# Fitting a minibinder to a charged methyltransferase surface

How can a small protein cover exposed hydrophobic side chains while accommodating the lysines and arginines around them? That is the problem posed by this site on tRNA 5-hydroxyuridine methyltransferase from Bacillota. All structures and outcomes here are computed, with each verdict predicted from a modelled interface score rather than measured.

Target sequence: MELINKRYIPEYLRSLIVEKDDEMAEFRLQCEEKKIPIVHKEVGQLIKLLITMTNTKRILELGTAVGYSSIMMSKIIDSEDGLITTVERRQLFIDQAKSNIDKYNPPTPIEIREGDALEVLDSIEGEYDMIFLDAAKSKYMDFFPRCMKLLKPGGLIVSDNVLYKGMIATDDLVVRRQKTIVRKMRQYLKFISEHEALETSILPMGDGVSISYKK

Starting minibinder, 93 residues: GKSPKELYEELKKDLIFAMFKLQSEMDPDDKDLEKFVKQFVKKLGEGDLDEVEKLIEKFFKLKLEPDDEDLKEVKARFEEVLKKAFRAQKMLQ

Predicted complex (target, then binder):
């Protein structure tokens, strides 16, 4: 299945990624077999690079799912005072994430905040080095002002799935039921691209990834 | 090796994951989706697979358009898992 690139391109990129952590490699394969949504392998590699390059300590993640990306990021953070705060509202995902965190026992603490992302964001205190948006694509504009408040200057907002199978880029691909999501995502991408406090790049990787640096 | 009970419980989780995939393809504020999710979880928890099947059929009859390949794929996943769940449930009787 092609998302936004010819299939052989992301397939080649994935083949170059060496997974030295056998447990995480097996975890990823199990999720893929069960059709459980996790970050694309090449996007995960980009996130690892960003964490390492910026010496990220504290991450806020919207969209825990089964905990794959939280656990992955926990293993990359190199700080005794590191923390991942991750938000999920769906009980089966929460249960699975807790089980996986117990099983893999990752080194950086992962705190699951259970509930609706907007409500949780309004209740969170503190500052983060990186915020990862991987939930509710139609709500990224609503999340943004809360995320900016929680993000340190010099921090990153990484937004996943921002090209949505290419529909964002051309009306020719848009199906009727997705018009609202497409409109809201176009608003979000235009907004972060024009925002004076941000330096933004939108990458045609995976299903589209935006990286916004807070000045 | 899995017992019929273990297999059935696993297939119920797979149906919930299919429901999550459906939610990711829909506007989260869609009222028909909200109603479907509430009824789906309730009837699945009761073990009423006949009603679960009816809920799935009714929802996709309402929302699925002929050229919507992504939603067709979600429907096909529901049908695949449900077929297995019916068989597993029958073995428990």
């Amino acid at each position: 299945m092609e998302l936004i690139n010819k299939r052989y391109i992301p397939e080649y990129l994935r083949s170059l990624i060496v997974e030295k952590d056998d447990e995480m490699a097996e975890f990823r394969l199990q999720c893929e077999e069960k059709k459980i949504p996790i970050v694309h392998k090449e996007v995960g590699q980009l996130i690892k690079l960003l964490i390492t390059m910026t010496n990220t300590k504290r991450i806020l993640e919207l969209g825990t799912a089964v905990g794959y990306s939280s656990i992955m990021m926990s293993k990359i953070i190199d700080s005794e005072d590191g923390l991942i705060t991750t938000v999920e509202r769906r009980q089966l995902f929460i249960d699975q994430a807790k089980s996986n965190i117990d099983k893999y026992n990752p080194p950086t603490p992962i705190e699951i905040r259970e509930g609706d992302a907007l409500e949780v964001l309004d209740s969170i205190e503190g500052e983060y080095d990186m915020i990862f948006l991987d939930a509710a694509k139609s709500k990224y504009m609503d999340f943004f002002p809360r995320c900016m408040k929680l993000l340190k200057p010099g921090g990153l907002i990484v937004s996943d799935n921002v090209l949505y199978k290419g529909m964002i880029a051309t009306d020719d691909l848009v199906v009727r039921r997705q018009k609202t999501i497409v409109r809201k995502m176009r608003q979000y991408l235009k907004f972060i691209s024009e925002h004076e406090a941000l330096e933004t790049s939108i990458l045609p990787m995976g299903d589209g990834v935006s990286i916004s640096y807070k000045k | 090796g899995k017992s019929p009970k273990e297999l059935y419980e696993e297939l119920k989780k797979d149906l919930i994951f299919a429901m999550f995939k459906l939610q990711s393809e829909m506007d989260p504020d869609d009222k028909d989706l909200e109603k479907f999710v509430k009824q789906f979880v309730k009837k699945l928890g009761e073990g009423d697979l006949d009603e679960v099947e009816k809920l799935i059929e009714k929802f996709f009859k309402l929302k699925l358009e002929p050229d919507d390949e992504d939603l067709k794929e979600v429907k096909a996943r529901f049908e695949e898992v449900l077929k297995k769940a019916f068989r597993a449930q029958k073995m428990l009787q």

Each round alters the best design so far and is compared with it. Changes are carried forward only where stated.

## The binder's loop and flanking acids

What does E to D at position 65 do, where the binder's loop glutamate rests against target R176? The predicted effect is neutral. D65 has no lasting target contact, while binder R77 gains a hydrogen bond to the backbone of target K34. The R176 contact may be dispensable.

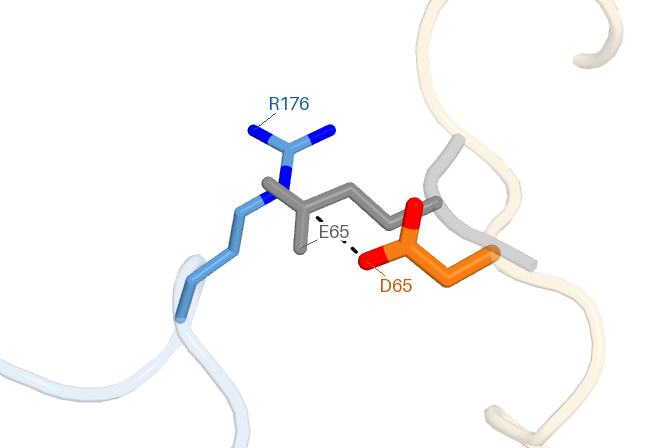
E to D at position 65 beside target R176, with the old side chain gray, the new one orange and the target blue. In every panel, a dashed line is a polar contact in that particular model; the discussion ignores those that don't recur across predictions.

What about E to W at position 65, replacing the same R176 contact? This design is far inferior by the score. It cannot be placed reliably on the target, so contacts offer no explanation, though a bulky aromatic ring may suit the loop poorly.

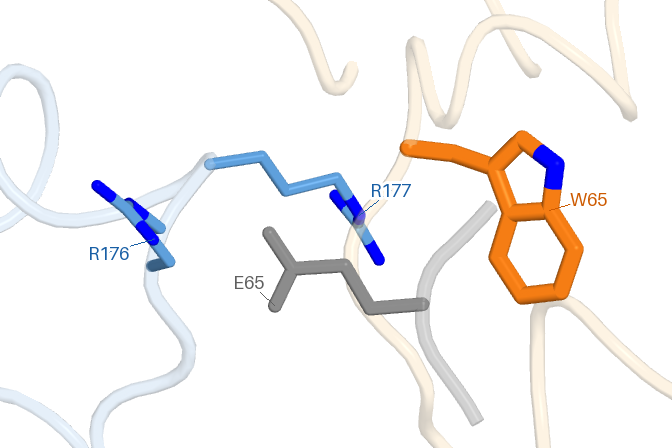
E to W at position 65, overlaid on the earlier pose, with target R176 and R177.

Does E work in place of D14, which forms a salt bridge from helix 1 to target K34? D to E at position 14 scores about level. The longer acid only grazes K34, suggesting that this bridge contributes little.

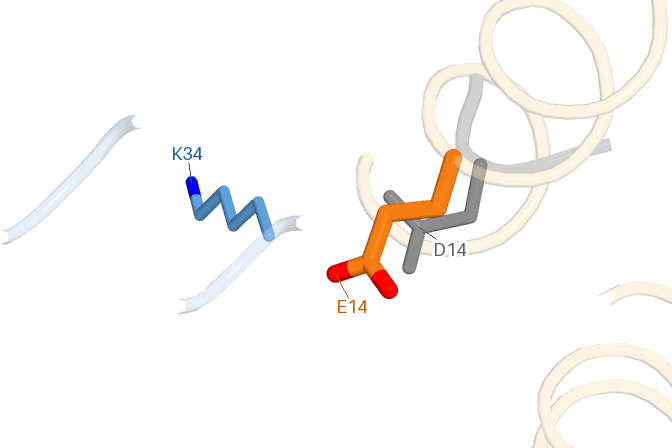
D to E at position 14, with target K34.

How does D to N at position 70 fare, given that this helix 4 aspartate pairs with target K165? The predicted effect is negligible. N70 still lies against K165 and hydrogen-bonds to it, so a neutral polar partner appears sufficient.

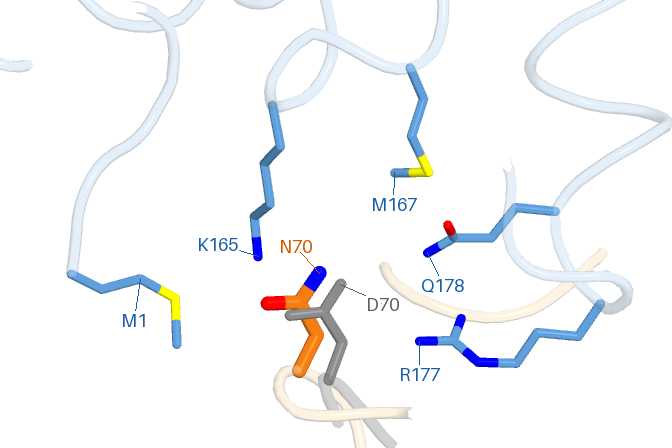
D to N at position 70, with target M1, K165, M167, R177 and Q178.

What follows from E to N at position 65, which removes the charge beside target R176? The score is essentially unchanged. As with aspartate, steady contact disappears and binder R77 reaches the backbone of target K34. Negative charge seems optional here.

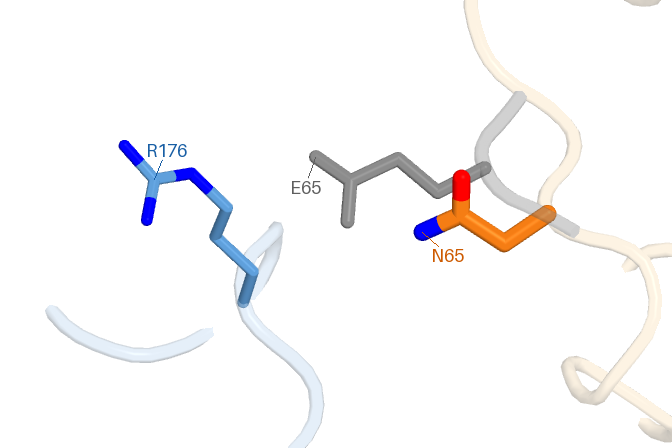
E to N at position 65, with target R176.

And E to I at position 65, swapping target R176's neighbor for a branched hydrocarbon? The predicted effect is negative. I65 only brushes target Q178. Target R177 loses contacts with binder E25, D68 and L71 and gains others with D30 and L64. A nonpolar residue may rearrange the loop unfavorably.

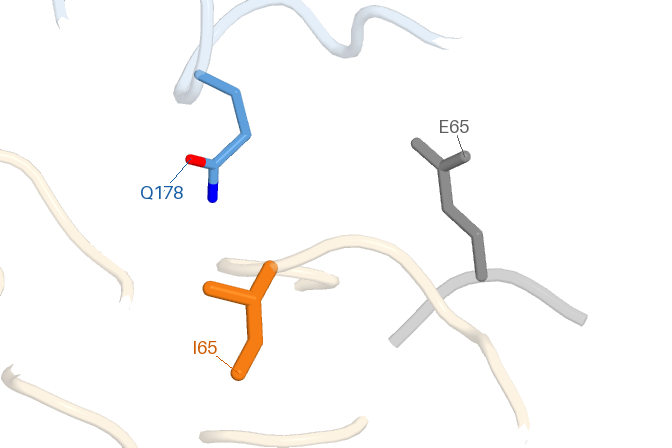
E to I at position 65 near target Q178, with the old binder overlaid on the new pose.

## Helix 1 and the surrounding charges

What happens with F to Y at position 17 together with V to I at position 81? Binder F17 touches target I36, L92, F93 and Q96, while V81 in helix 4 has no stable target contact. The pair is superior by the score and is carried forward.

Y17 lies against target K34 and I36, and I81 stays off the interface. Binder M20's precursor, F20, adds target P37, and binder E25 adds a backbone hydrogen bond with target Q178. The more polar ring may reseat helix 1, but neither change can be credited alone.

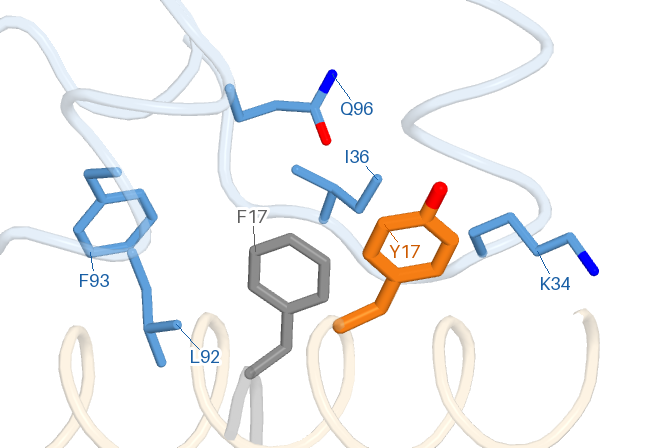
F to Y at position 17, with target K34, I36, L92, F93 and Q96.

What comes of D to E at position 14 plus D to W at position 68? Binder D14 pairs with target K34, while loop residue D68 touches target V175 and forms a salt bridge with R177. The predicted effect is strongly negative, and no dependable pose emerges. Tryptophan is the likelier cause, since E14 alone is tolerated in the starting design.

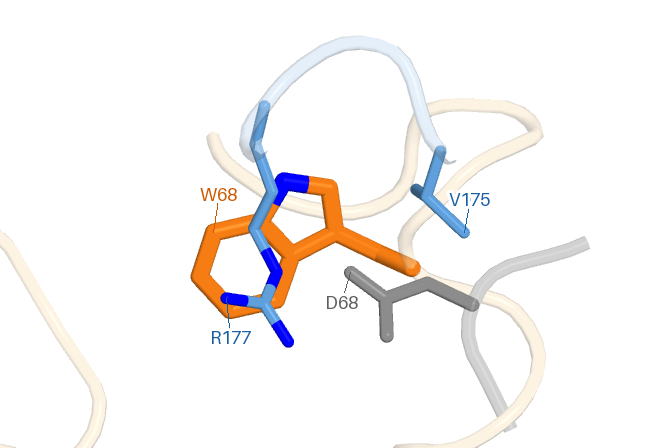
D to W at position 68, overlaid on the earlier pose, with target V175 and R177.

Does K to Q at position 13 matter, when this lysine now makes no regular target contact? The variant is inferior by the score. Q13 meets target L92 and the binder shifts: its Y17 leaves target K34 for L92 and F93, and its F20 trades target P37 and V66 for R90. The contacts do not clearly explain the loss.

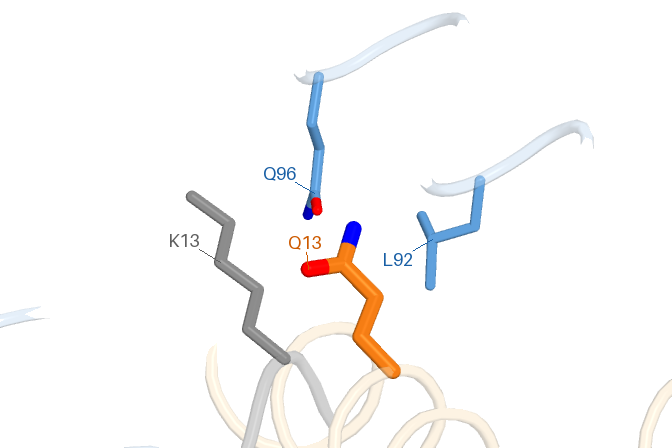
K to Q at position 13, with target L92 and Q96.

How about E to D at position 10 with E to I at position 65? Binder E10 skims target K34, and E65 now forms a salt bridge with target R176. The predicted effect is negative. Neither new residue holds a target contact, and the pose shifts. Isoleucine's earlier result makes it a plausible cause, although D10 may contribute.

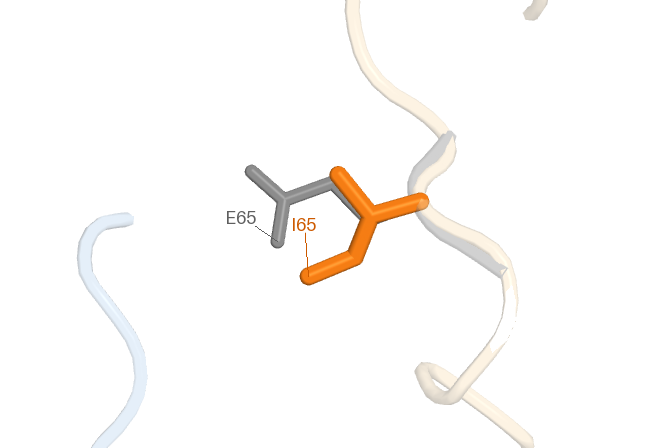
E to I at position 65, with the old binder overlaid on the new pose and no target residue close enough to draw.

What if S to D at position 24 accompanies D to K at position 68? Binder S24 sits against target P37, and D68 engages target V175 and R177. The two designs score about evenly. D24 forms a salt bridge with target R90, K68 has no settled partner, and the binder shifts much as it does with Q13. One bridge may offset the loss of another, and the shift itself is apparently not always costly.

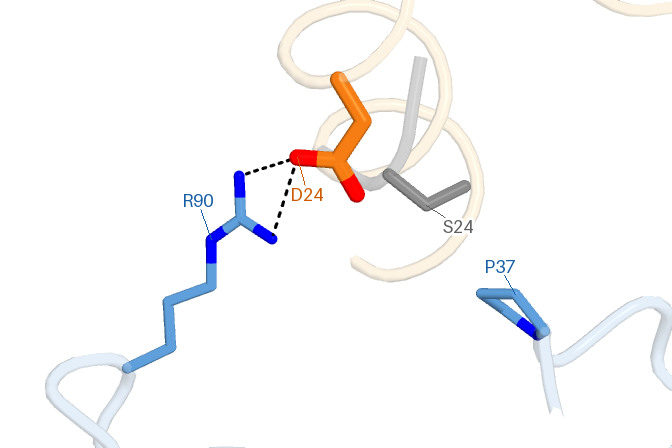
S to D at position 24, with target P37 and R90.

What is the effect of E to Q at position 25? This glutamate bridges target K165 and R177 and makes backbone hydrogen bonds with R177 and Q178. The amide is inferior by the score. In a shifted pose, Q25 keeps only the backbone bond with R177. Because the side chains are similar in size, the missing charge is the likely reason.

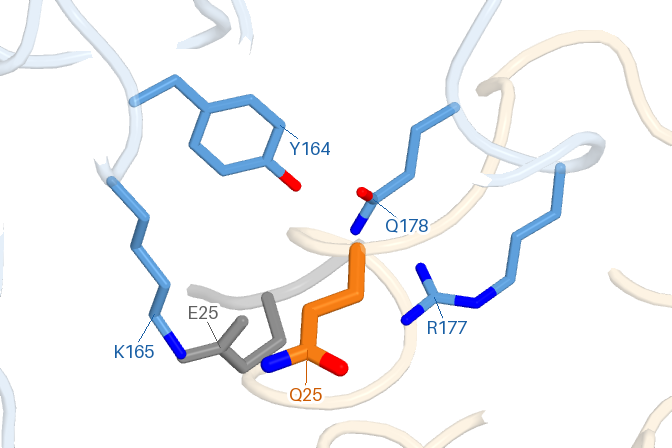
E to Q at position 25, with target Y164, K165, R177 and Q178.

## The target's arginine patches

How does P to F at position 28 turn out? This loop proline touches target A136 and makes a backbone hydrogen bond with target R89. The predicted effect is negative. F28 leans on both without that bond, and despite gains elsewhere, binder D29 loses its salt bridge to R89. A large nonpolar ring probably fits these polar surroundings poorly.

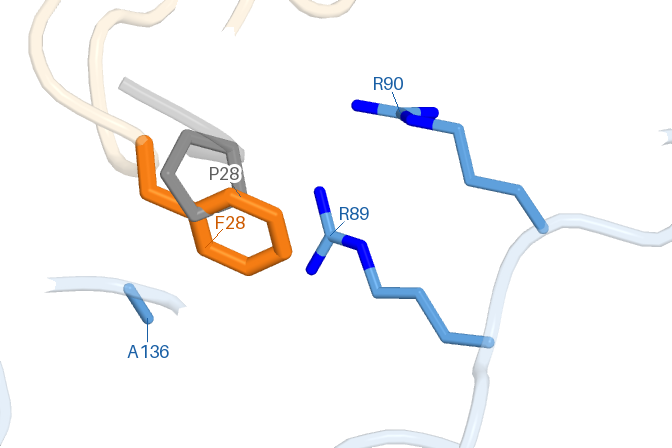
P to F at position 28, with target R89, R90 and A136.

How does P to D at position 28 compare, starting from the same contacts with target R89 and A136? It is superior by the score and joins the best design so far. D28 keeps A136, forms a salt bridge with R89 as binder D29 loses its own, and makes backbone hydrogen bonds with target R89 and R90. A small acid seems to suit these arginines enough to outweigh repulsion from nearby target D116.

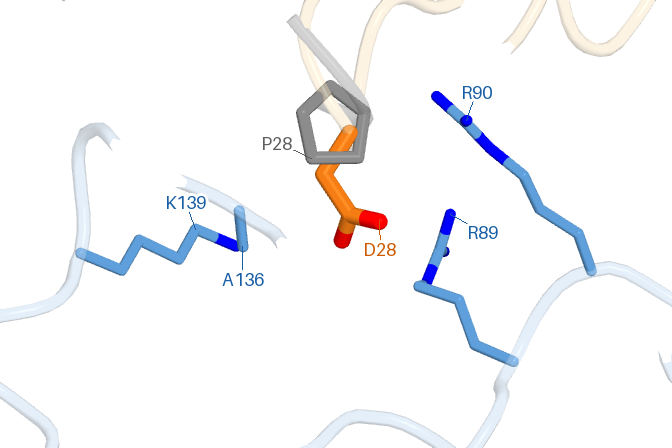
P to D at position 28, with target R89, R90, A136 and K139.

What does E to W at position 25 bring, replacing the acid paired with target K165 and R177? The result is far inferior by the score. W25 lies against target Y164 and K165 and makes backbone bonds with R177 and Q178, but both salt bridges vanish. As with glutamine, lost charge is the probable cost, perhaps compounded by bulk.

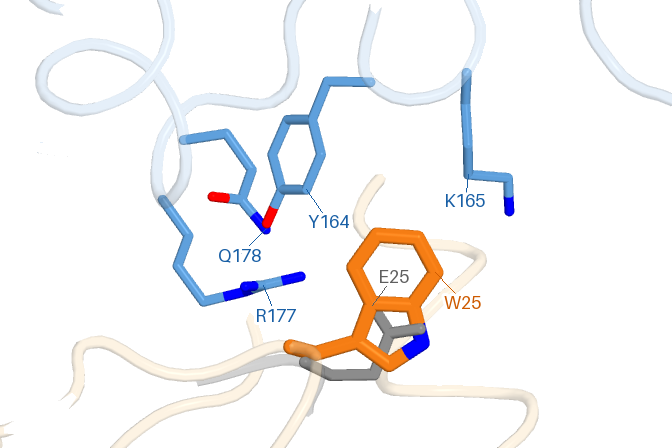
E to W at position 25, with target Y164, K165, R177 and Q178.

How does E to D at position 65 fare now that the glutamate forms a salt bridge with target R176? The predicted effect is again neutral. D65 preserves the bridge, so either acid appears to serve.

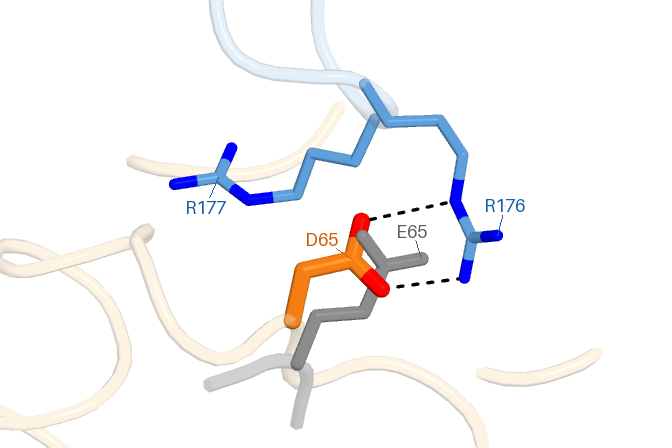
E to D at position 65, with target R176 and R177.

## The hydrophobic patch

What results from F to M at position 20, where the helix 1 ring now touches target I36, V66, L92, F93 and Q96? The predicted effect is positive, and the change is kept. M20 retains V66, F93 and Q96, while binder Q23, D27 and D28 lose backbone hydrogen bonds with target R90. These losses do not explain the gain, though flexible methionine may fit the patch with less strain.

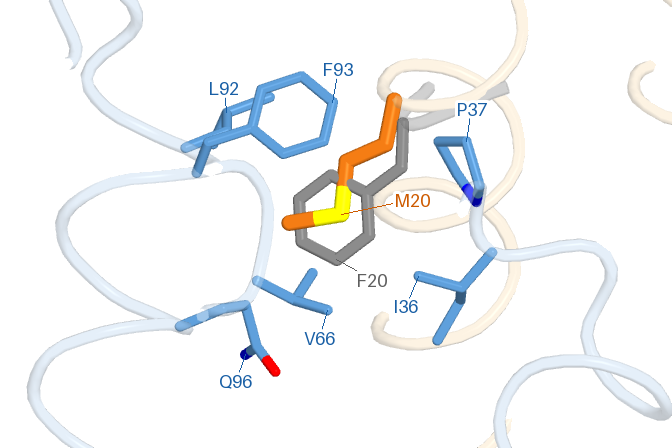
F to M at position 20, with target I36, P37, V66, L92, F93 and Q96.

## The whole interface

The best design overall carries Y17, M20, D28 and I81, and is far superior to the start by the score, with a confidently predicted interface.

Final sequence: GKSPKELYEELKKDLIYAMMKLQSEMDDDDKDLEKFVKQFVKKLGEGDLDEVEKLIEKFFKLKLEPDDEDLKEVKARFEEILKKAFRAQKMLQ

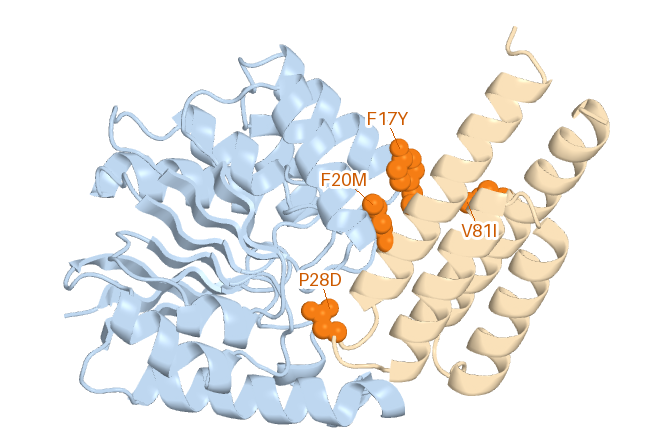
The final complex, with the target pale blue, the binder pale orange and the changed side chains as orange spheres.

What does this target want from a binder? The predictions favor a largely hydrophobic face on helix 1: methionine at 20 against target V66 and F93, with binder I16 and M19 covering target L92 alongside V37 and V41 of helix 2. Tyrosine at 17, beside target K34 and I36, is favored together with I81.

Around that face, they favor acids opposite the target's basic residues, above all glutamate at 25 for K165 and R177, and aspartate at 28, which pairs with target R90 in the final model. Position 14 tolerates either acid, and 65 and 70 accept asparagine. The predictions argue against removing the charge at 25, glutamine at 13, and bulky nonpolar side chains at loop positions 28, 65 and probably 68.